Nanobody design against a bacterial HEAT repeat protein

A tryptophan on a helix, surrounded by leucines and valines, is the landmark of this site on a HEAT repeat domain-containing protein from Actinomycetota. Nothing here was measured: structures and binding effects are all computational predictions.

Target sequence: MAGNEDLEKLSSKELHDRAVKTAVRHGDVKFLWRLLTSIPAAEAAAGNLGESEADIKYVLPMLDDYIHAGDGEIAEVLRPFYLEYLTEHS

Starting nanobody: QVQLVESGGGLVQPGGSLRLSCAASGFLSDDFLLSWVRQAPGEGFEWVSSIFADGTIYDGDSAKGRFTTSRDDAKNTLYLQMSNLQPEDTGVYYCATLSFDDNYRLISSWGQGTQVTVSS

Co-folded model of the target and the binder:
């Protein structure tokens, strides 16, 4: 049924692609930056960065020249972000 | 590759003003946004404002009413004019790009940051 797609069955890549496409179409800069800047926290949740590693010198290299392809472990961690966004903007 | 260099940070008193600059060099695609993002000590990144390639400006909550974002396309320079600065505005201010390709990959590049300190 169109419009009642079960988003939770989609791959993290497909969720990413839909969320990014939707955000770009709507000019939702807040979501795009929230998504990108959640990556250091996602790494911390998976391996828990040390107190000094929450410092700028450790997190900025993670994001500089970074390419988020919407797949892999980080995209799996980010699934709730994609799902929440698409549910609100479907 | 785009390269970003921020400048204009410094120490100011509460209520003061400061203008940050970001010189961008290298290739700029038609599908990118140029942003100010800041980080206070011990906190995560906070998006401040952005300008799209088409010139549309979006302001985050911290910028509304106090900060003005502009771009000089002839110089490839992004500006952030900050007014009525308060101690909670203290942090490192980054110029950053976020671009998108045909596969919806998010691509970011960051400058080294410029320190803004608001203290009496």
């Amino acid at each position: 049924m169109a419009g009642n797609e079960d988003l939770e069955k989609l791959s993290s890549k497909e969720l990413h692609d839909r969320a990014v496409k939707t955000a770009v179409r709507h000019g939702d800069v807040k979501f795009l930056w929230r998504l990108l800047t959640s990556i250091p926290a996602a790494e911390a949740a998976a391996g828990n960065l040390g107190e000094s590693e929450a410092d700028i010198k450790y997190v900025l290299p993670m994001l500089d020249d970074y390419i988020h392809a919407g797949d892999g472990e980080i995209a799996e961690v980010l699934r709730p972000f994609y799902l929440e966004y698409l549910t609100e903007h479907s | 590759q785009v390269q970003l260099v921020e400048s204009g940070g410094g120490l100011v008193q509460p209520g003061g003003s400061l203008r940050l600059s970001c010189a961008a060099s290298g290739f700029l695609s038609d599908d990118f946004l140029l942003s100010w993002v800041r980080q206070a000590p011990g906190e995560g990144f906070e998006w401040v404002s952005s300008i799209f390639a088409d010139g549309t400006i979006y302001d985050g909550d911290s910028a509304k009413g106090r900060f003005t974002t502009s771009r000089d396309d002839a110089k490839n320079t992004l500006y952030l004019q900050m007014s009525n600065l308060q101690p909670e505005d203290t942090g490192v201010y980054y110029c950053a790009t976020l671009s998108f390709d045909d596969n919806y990959r998010l691509i970011s590049s960051w400058g080294q940051g410029t320190q803004v300190t608001v203290s009496s």

Numbering runs sequentially along each chain, not by an antibody scheme, and all mutations were in the binder. At the start, the target's Trp33 lay against binder Ser35, Val37, Trp47, Ala96, Leu98 and Trp110. Framework residues Phe45 and Tyr94 met target Ile56, while CDR3 reached from target Lys21 and Val24 across to His68.

The first mutant changed serine 35 to asparagine, phenylalanine 52 to leucine and serine 108 to leucine, and was a better predicted binder. Asn35 in CDR1 kept the hydrogen bond to target Trp33, while Leu52 in CDR2 lost touch with target Val29. In CDR3, Leu108 gave up the serine's hydrogen bonds to the target backbone around Leu63 and rested lightly on target Trp33, Leu36 and Leu63. Leucine plausibly suited these oily neighbours, although no mutation was tested alone. This became the running best.

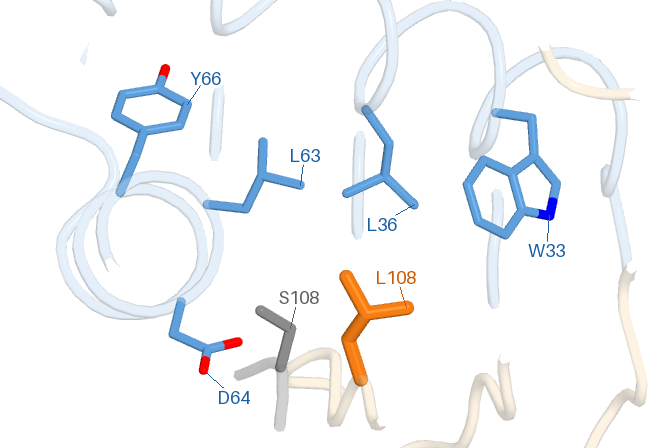
Serine 108 to leucine near target Trp33, Leu36 and Leu63, with the old side chain gray, the new one orange and target residues blue. Throughout, dashed lines are the polar contacts of just the one model drawn; the text goes by what most predictions agree on, which may be fewer bonds.

Changing leucine 33 to tyrosine, asparagine 35 to valine and arginine 105 to phenylalanine was predicted to be severely damaging, and no reliable pose emerged. Valine could not keep the side-chain hydrogen bond to target Trp33, and tyrosine may have crowded target Val29. Arg105 had only grazed target His68. The mutant was dropped.

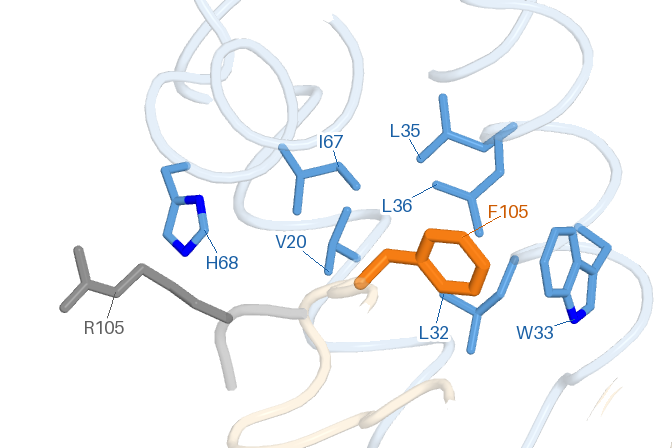
Arginine 105 to phenylalanine, overlaid on the earlier pose near target Ile67 and His68.

Mutating asparagine 35 to serine, tyrosine 58 to phenylalanine and leucine 106 to isoleucine was predicted to be tolerated, with little change. Ser35 still hydrogen-bonded to target Trp33, and Phe58 still covered target Val29, suggesting that the hydroxyl was dispensable. Ile106 held target Val20 and Ile67 but not Leu32. The running best stayed.

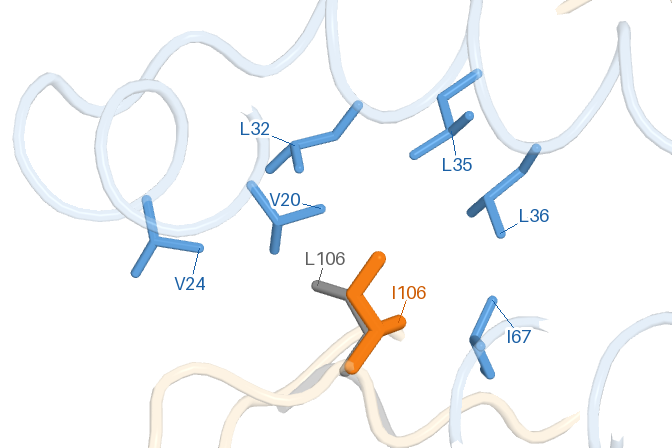
Leucine 106 to isoleucine among target Val20, Leu32 and Ile67.

With asparagine 35 to arginine, phenylalanine 100 to arginine and leucine 106 to proline, computed binding went down sharply. The complex could not be modelled with confidence, and the mutant was discarded. Long, charged side chains probably fitted badly beside target Trp33 and Val24, and proline removed the leucine that had lain against target Val20, Leu32 and Ile67.

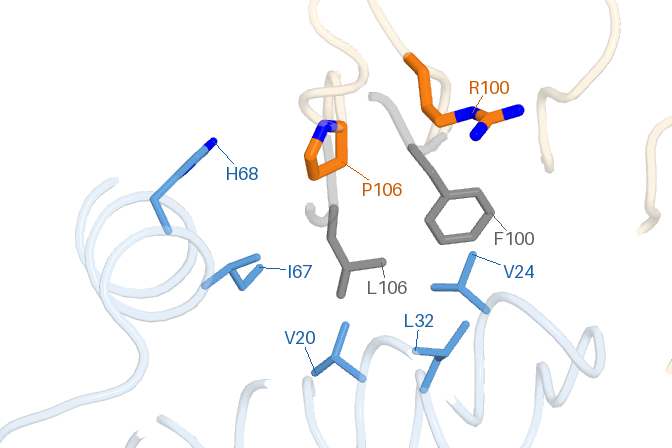
Leucine 106 to proline and phenylalanine 100 to arginine, overlaid on the earlier pose near target Val20, Val24 and Ile67.

Leucine 52 to phenylalanine, aspartate 59 to glycine and tyrosine 104 to proline made a far poorer predicted binder, with no dependable pose. Of the replaced residues, only Tyr104 had made substantial contact, with target Lys21, Val24 and Arg25. Losing its ring and constraining the CDR3 backbone was a likely cause. None was kept.

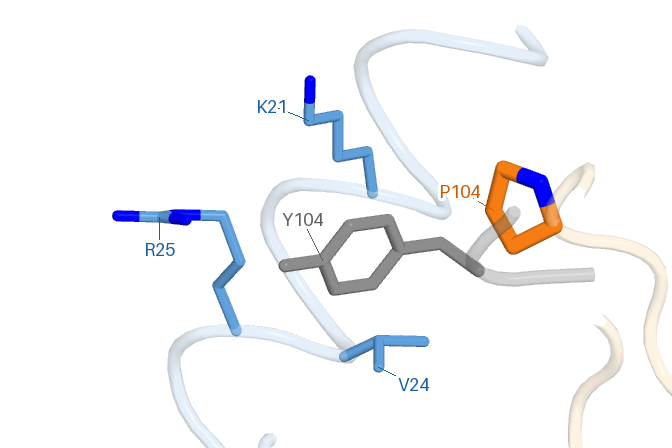
Tyrosine 104 to proline, overlaid on the earlier pose by target Lys21, Val24 and Arg25.

Predicted affinity was much lower with leucine 33 to phenylalanine, leucine 52 to valine and leucine 98 to lysine. No pose was trustworthy, but lysine would have brought a charge to where CDR3 met target Leu32 and Leu36, and phenylalanine added bulk by target Val29. The running best was unchanged.

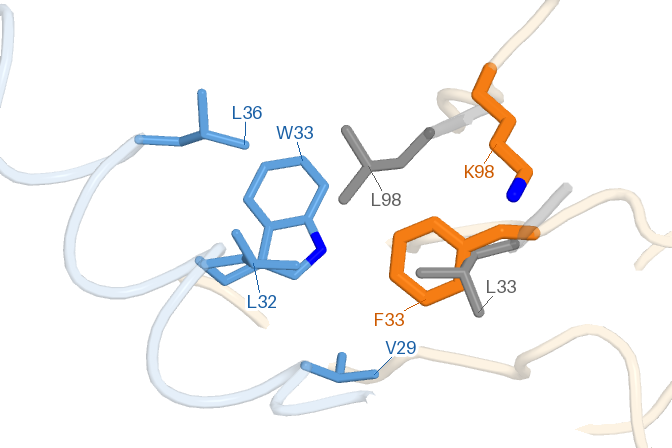
Leucine 98 to lysine and leucine 33 to phenylalanine, overlaid on the earlier pose near target Val29, Leu32 and Leu36.

The combination of leucine 33 to isoleucine, serine 50 to histidine and leucine 98 to asparagine was predicted to weaken binding greatly. Its placement was uncertain, and it was set aside. Asparagine offered the same target leucines a polar partner, while histidine may have been too large where Ser50 had brushed target Val29 and Trp33.

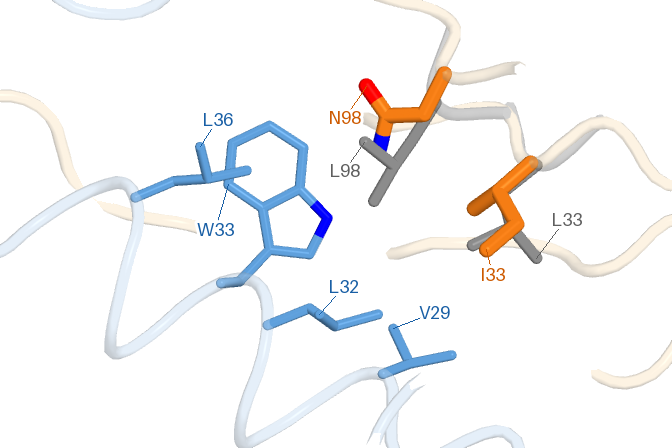
Leucine 98 to asparagine and leucine 33 to isoleucine, overlaid on the earlier pose near target Val29, Leu32 and Leu36.

Asparagine 35 to valine, tyrosine 58 to methionine and tyrosine 104 to tryptophan gave a poorer predicted binder in a shifted pose. Val35 lost the hydrogen bond to target Trp33, Met58 moved from target Val29 to Gly27, and Trp104 retained only target Lys21. A new salt bridge from binder Asp31 to target Arg25 apparently did not compensate, and the mutant was dropped.

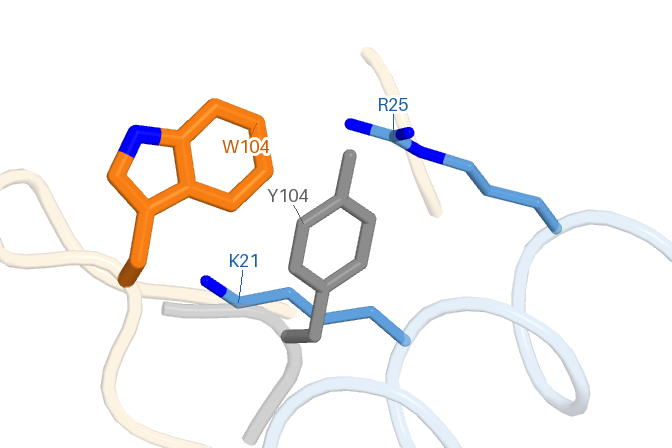
Tyrosine 104 to tryptophan near target Lys21 and Arg25, with the old binder overlaid on the new pose.

Computed binding went down steeply for aspartate 31 to serine, asparagine 35 to serine and leucine 108 to alanine, leaving no credible pose. Asp31 had made no lasting contact and Ser35 had been tolerated earlier, so suspicion fell on shortening Leu108 beside target Trp33, Leu36 and Leu63. The running best stood.

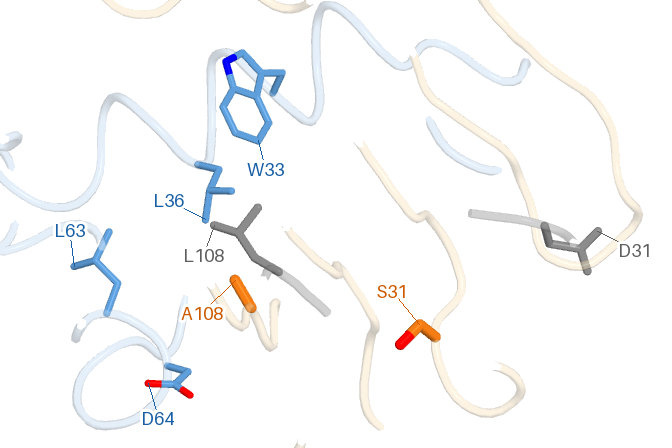
Leucine 108 to alanine and aspartate 31 to serine, shown with target Trp33, Leu36 and Leu63.

Together, leucine 98 to methionine, tyrosine 104 to methionine and arginine 105 to glutamine were predicted to weaken binding. The pose moved, and Met98 traded target Leu32 and Leu36 for Trp33. Met104 slid toward target Asp17 and Val20, leaving Val24, while Gln105 met target Tyr66 and His68. Flexible methionines may have located the loop less well, and the mutations were not kept.

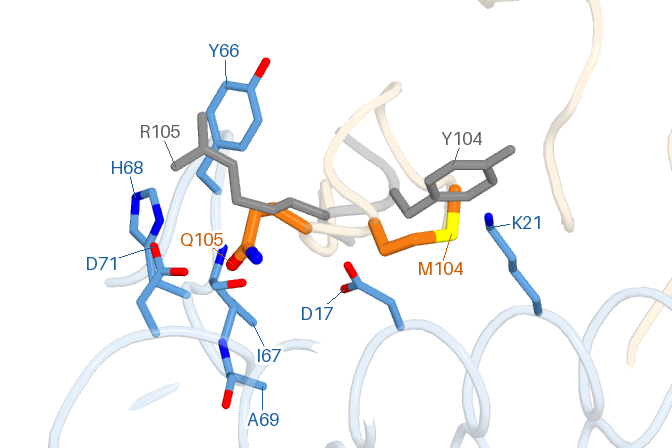
Tyrosine 104 to methionine and arginine 105 to glutamine near target Asp17, Lys21, Tyr66 and His68, with the old binder overlaid on the new pose.

Serine 50 to aspartate, leucine 52 to glycine and leucine 108 to isoleucine were predicted to be highly damaging. The model settled on no firm pose, and the mutant was discarded. Aspartate would have placed a charge near target Val29 and Trp33, and isoleucine's branch near the backbone may have fitted differently by target Leu36 and Leu63.

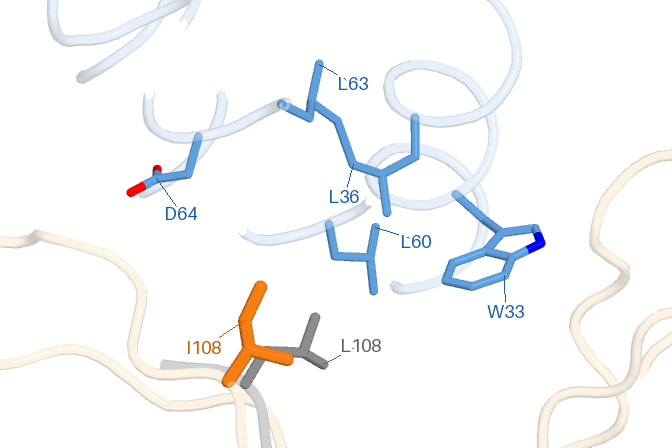
Leucine 108 to isoleucine near target Trp33, Leu36 and Leu63.

A mutant with serine 50 to tyrosine, leucine 98 to methionine and leucine 108 to isoleucine had far lower predicted affinity and no convincing pose. Tyrosine may have overfilled the space by target Val29 and Trp33, though both leucine replacements had also appeared in poorer mutants. Nothing was carried forward.

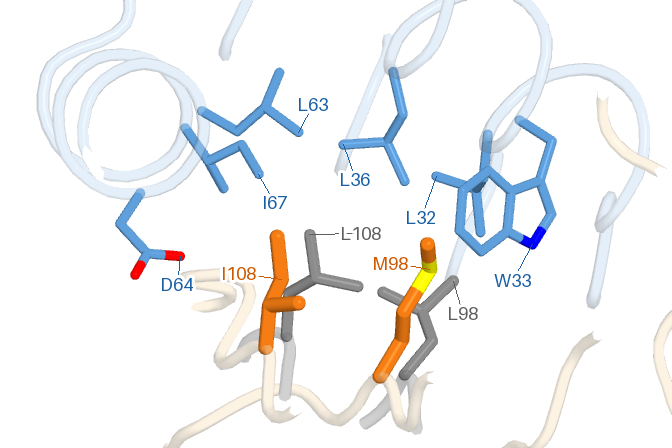
Leucine 98 to methionine and leucine 108 to isoleucine, overlaid on the earlier pose near target Leu32, Trp33 and Leu36.

Changing serine 50 to threonine, leucine 98 to alanine and arginine 105 to lysine sent computed binding far down, without a reliable pose. The threonine and lysine were conservative replacements at light contacts, so the likelier cost was alanine's short reach toward target Leu32 and Leu36. The running best remained.

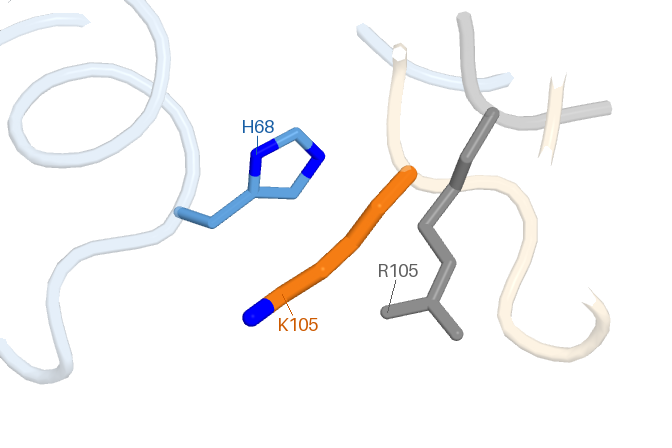
Arginine 105 to lysine beside target His68.

Aspartate 30 to glycine, leucine 33 to alanine and threonine 56 to histidine were predicted to be advantageous. Positions 30 and 56 made no steady contact before or after, and Ala33 only skimmed target Val29. Binder Ser50 now lay against that valine, and binder Phe32 reached target Leu32, although Leu98 lost target Leu36. A smaller residue 33 may have let its neighbours settle closer. This became the running best.

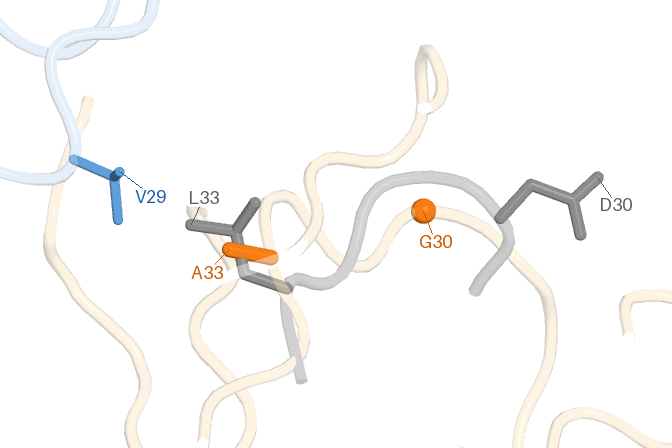
Leucine 33 to alanine and aspartate 30 to glycine, shown with target Val29.

Adding aspartate 31 to serine, alanine 53 to glycine and serine 99 to glycine was predicted to strengthen binding. None of these positions touched the target steadily, so their own contacts did not explain the result. Elsewhere, binder Leu106 gained target Leu63 and binder Leu108 gained target Leu60, perhaps because the loops could adjust more freely. All three entered the running best.

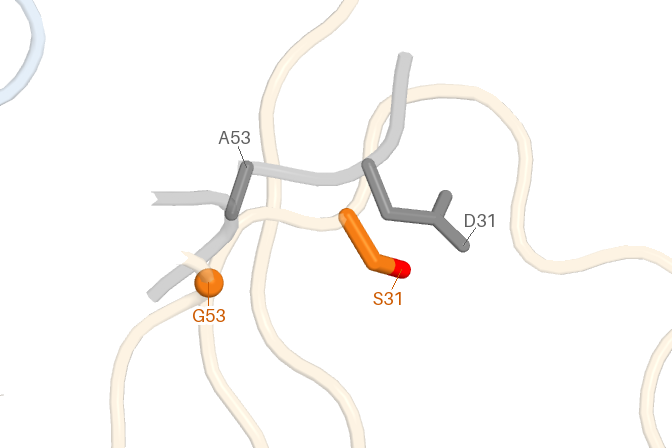
Aspartate 31 to serine and alanine 53 to glycine, with no target residue close enough to draw.

With asparagine 35 to serine, histidine 56 to threonine and leucine 108 to alanine, predicted affinity was much lower. Ser35 preserved the hydrogen bond, and residue 56 remained out of contact. Ala108, however, lost the leucine's hold on target Trp33 and Leu60, and binder Leu106 left target Leu63. This again implicated the shortened residue 108, without isolating it. The mutant was dropped.

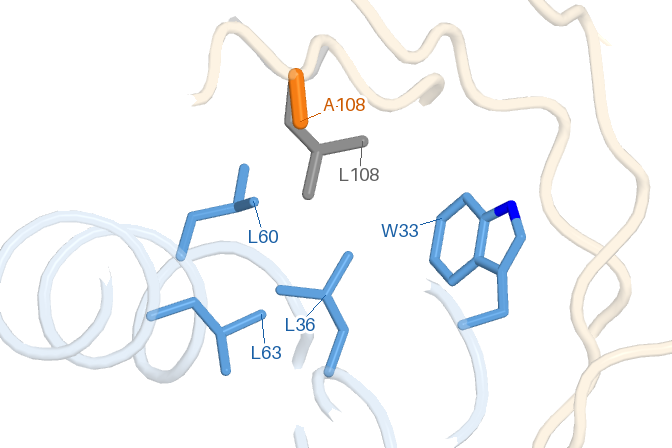
Leucine 108 to alanine near target Trp33, Leu36, Leu60 and Leu63.

Phenylalanine 32 to methionine, serine 50 to threonine and tyrosine 104 to asparagine produced a far poorer predicted binder. Thr50 stayed on target Val29, but Met32 lost target Leu32, and Asn104 lost target Lys21 and Val24. The flat aromatic rings had probably covered surface that their replacements could not. The running best was retained.

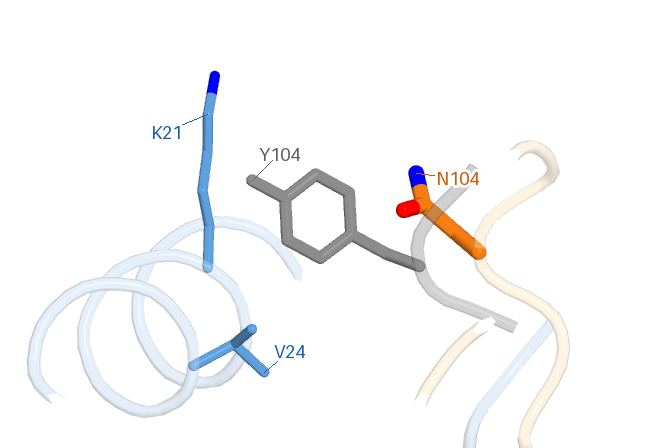
Tyrosine 104 to asparagine beside target Lys21 and Val24.

The best design overall carried Gly30, Ser31, Ala33, Asn35, Leu52, Gly53, His56, Gly99 and Leu108. It was a far better predicted binder than the start, with a confidently modelled interface.

Final nanobody: QVQLVESGGGLVQPGGSLRLSCAASGFLSGSFALNWVRQAPGEGFEWVSSILGDGHIYDGDSAKGRFTTSRDDAKNTLYLQMSNLQPEDTGVYYCATLGFDDNYRLILSWGQGTQVTVSS

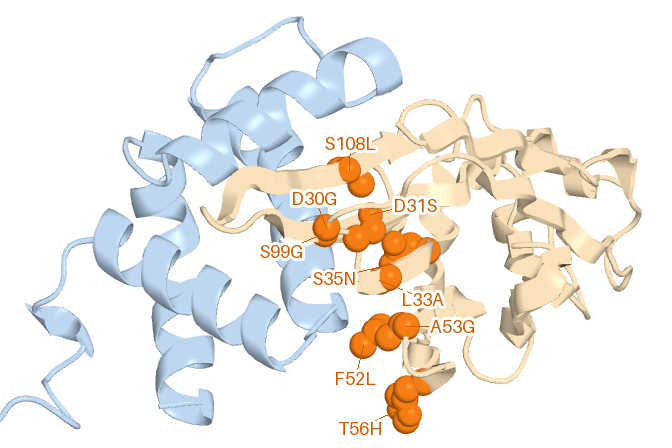
The final complex, with the target pale blue, the binder pale orange and side chains that differ from the start as orange spheres.

The predictions favored a hydrophobic enclosure for target Trp33, with a small hydrogen-bonding side chain, asparagine or serine, at binder position 35. Framework Val37, Trp47 and Trp110 flanked the tryptophan, and Phe45 and Tyr94 covered target Ile56, although these were never varied. In CDR3, they favored leucine at 98 against target Leu32 and Trp33, leucine at 108 against target Trp33 and Leu60, and leucine or isoleucine at 106 against target Ile67. Aromatic rings at binder positions 32, 58, 100 and 104 covered target Val24, Val29, Leu32 and Lys21, while small residues suited binder positions 33 and 50.

Because mutations always came in groups, the cautions are inferences. The predictions disfavored charge against the hydrophobic patch, bulk at binder positions 33 and 50, proline at 104 or 106, valine at 35, alanine at 108, and replacement of Leu98 or Tyr104.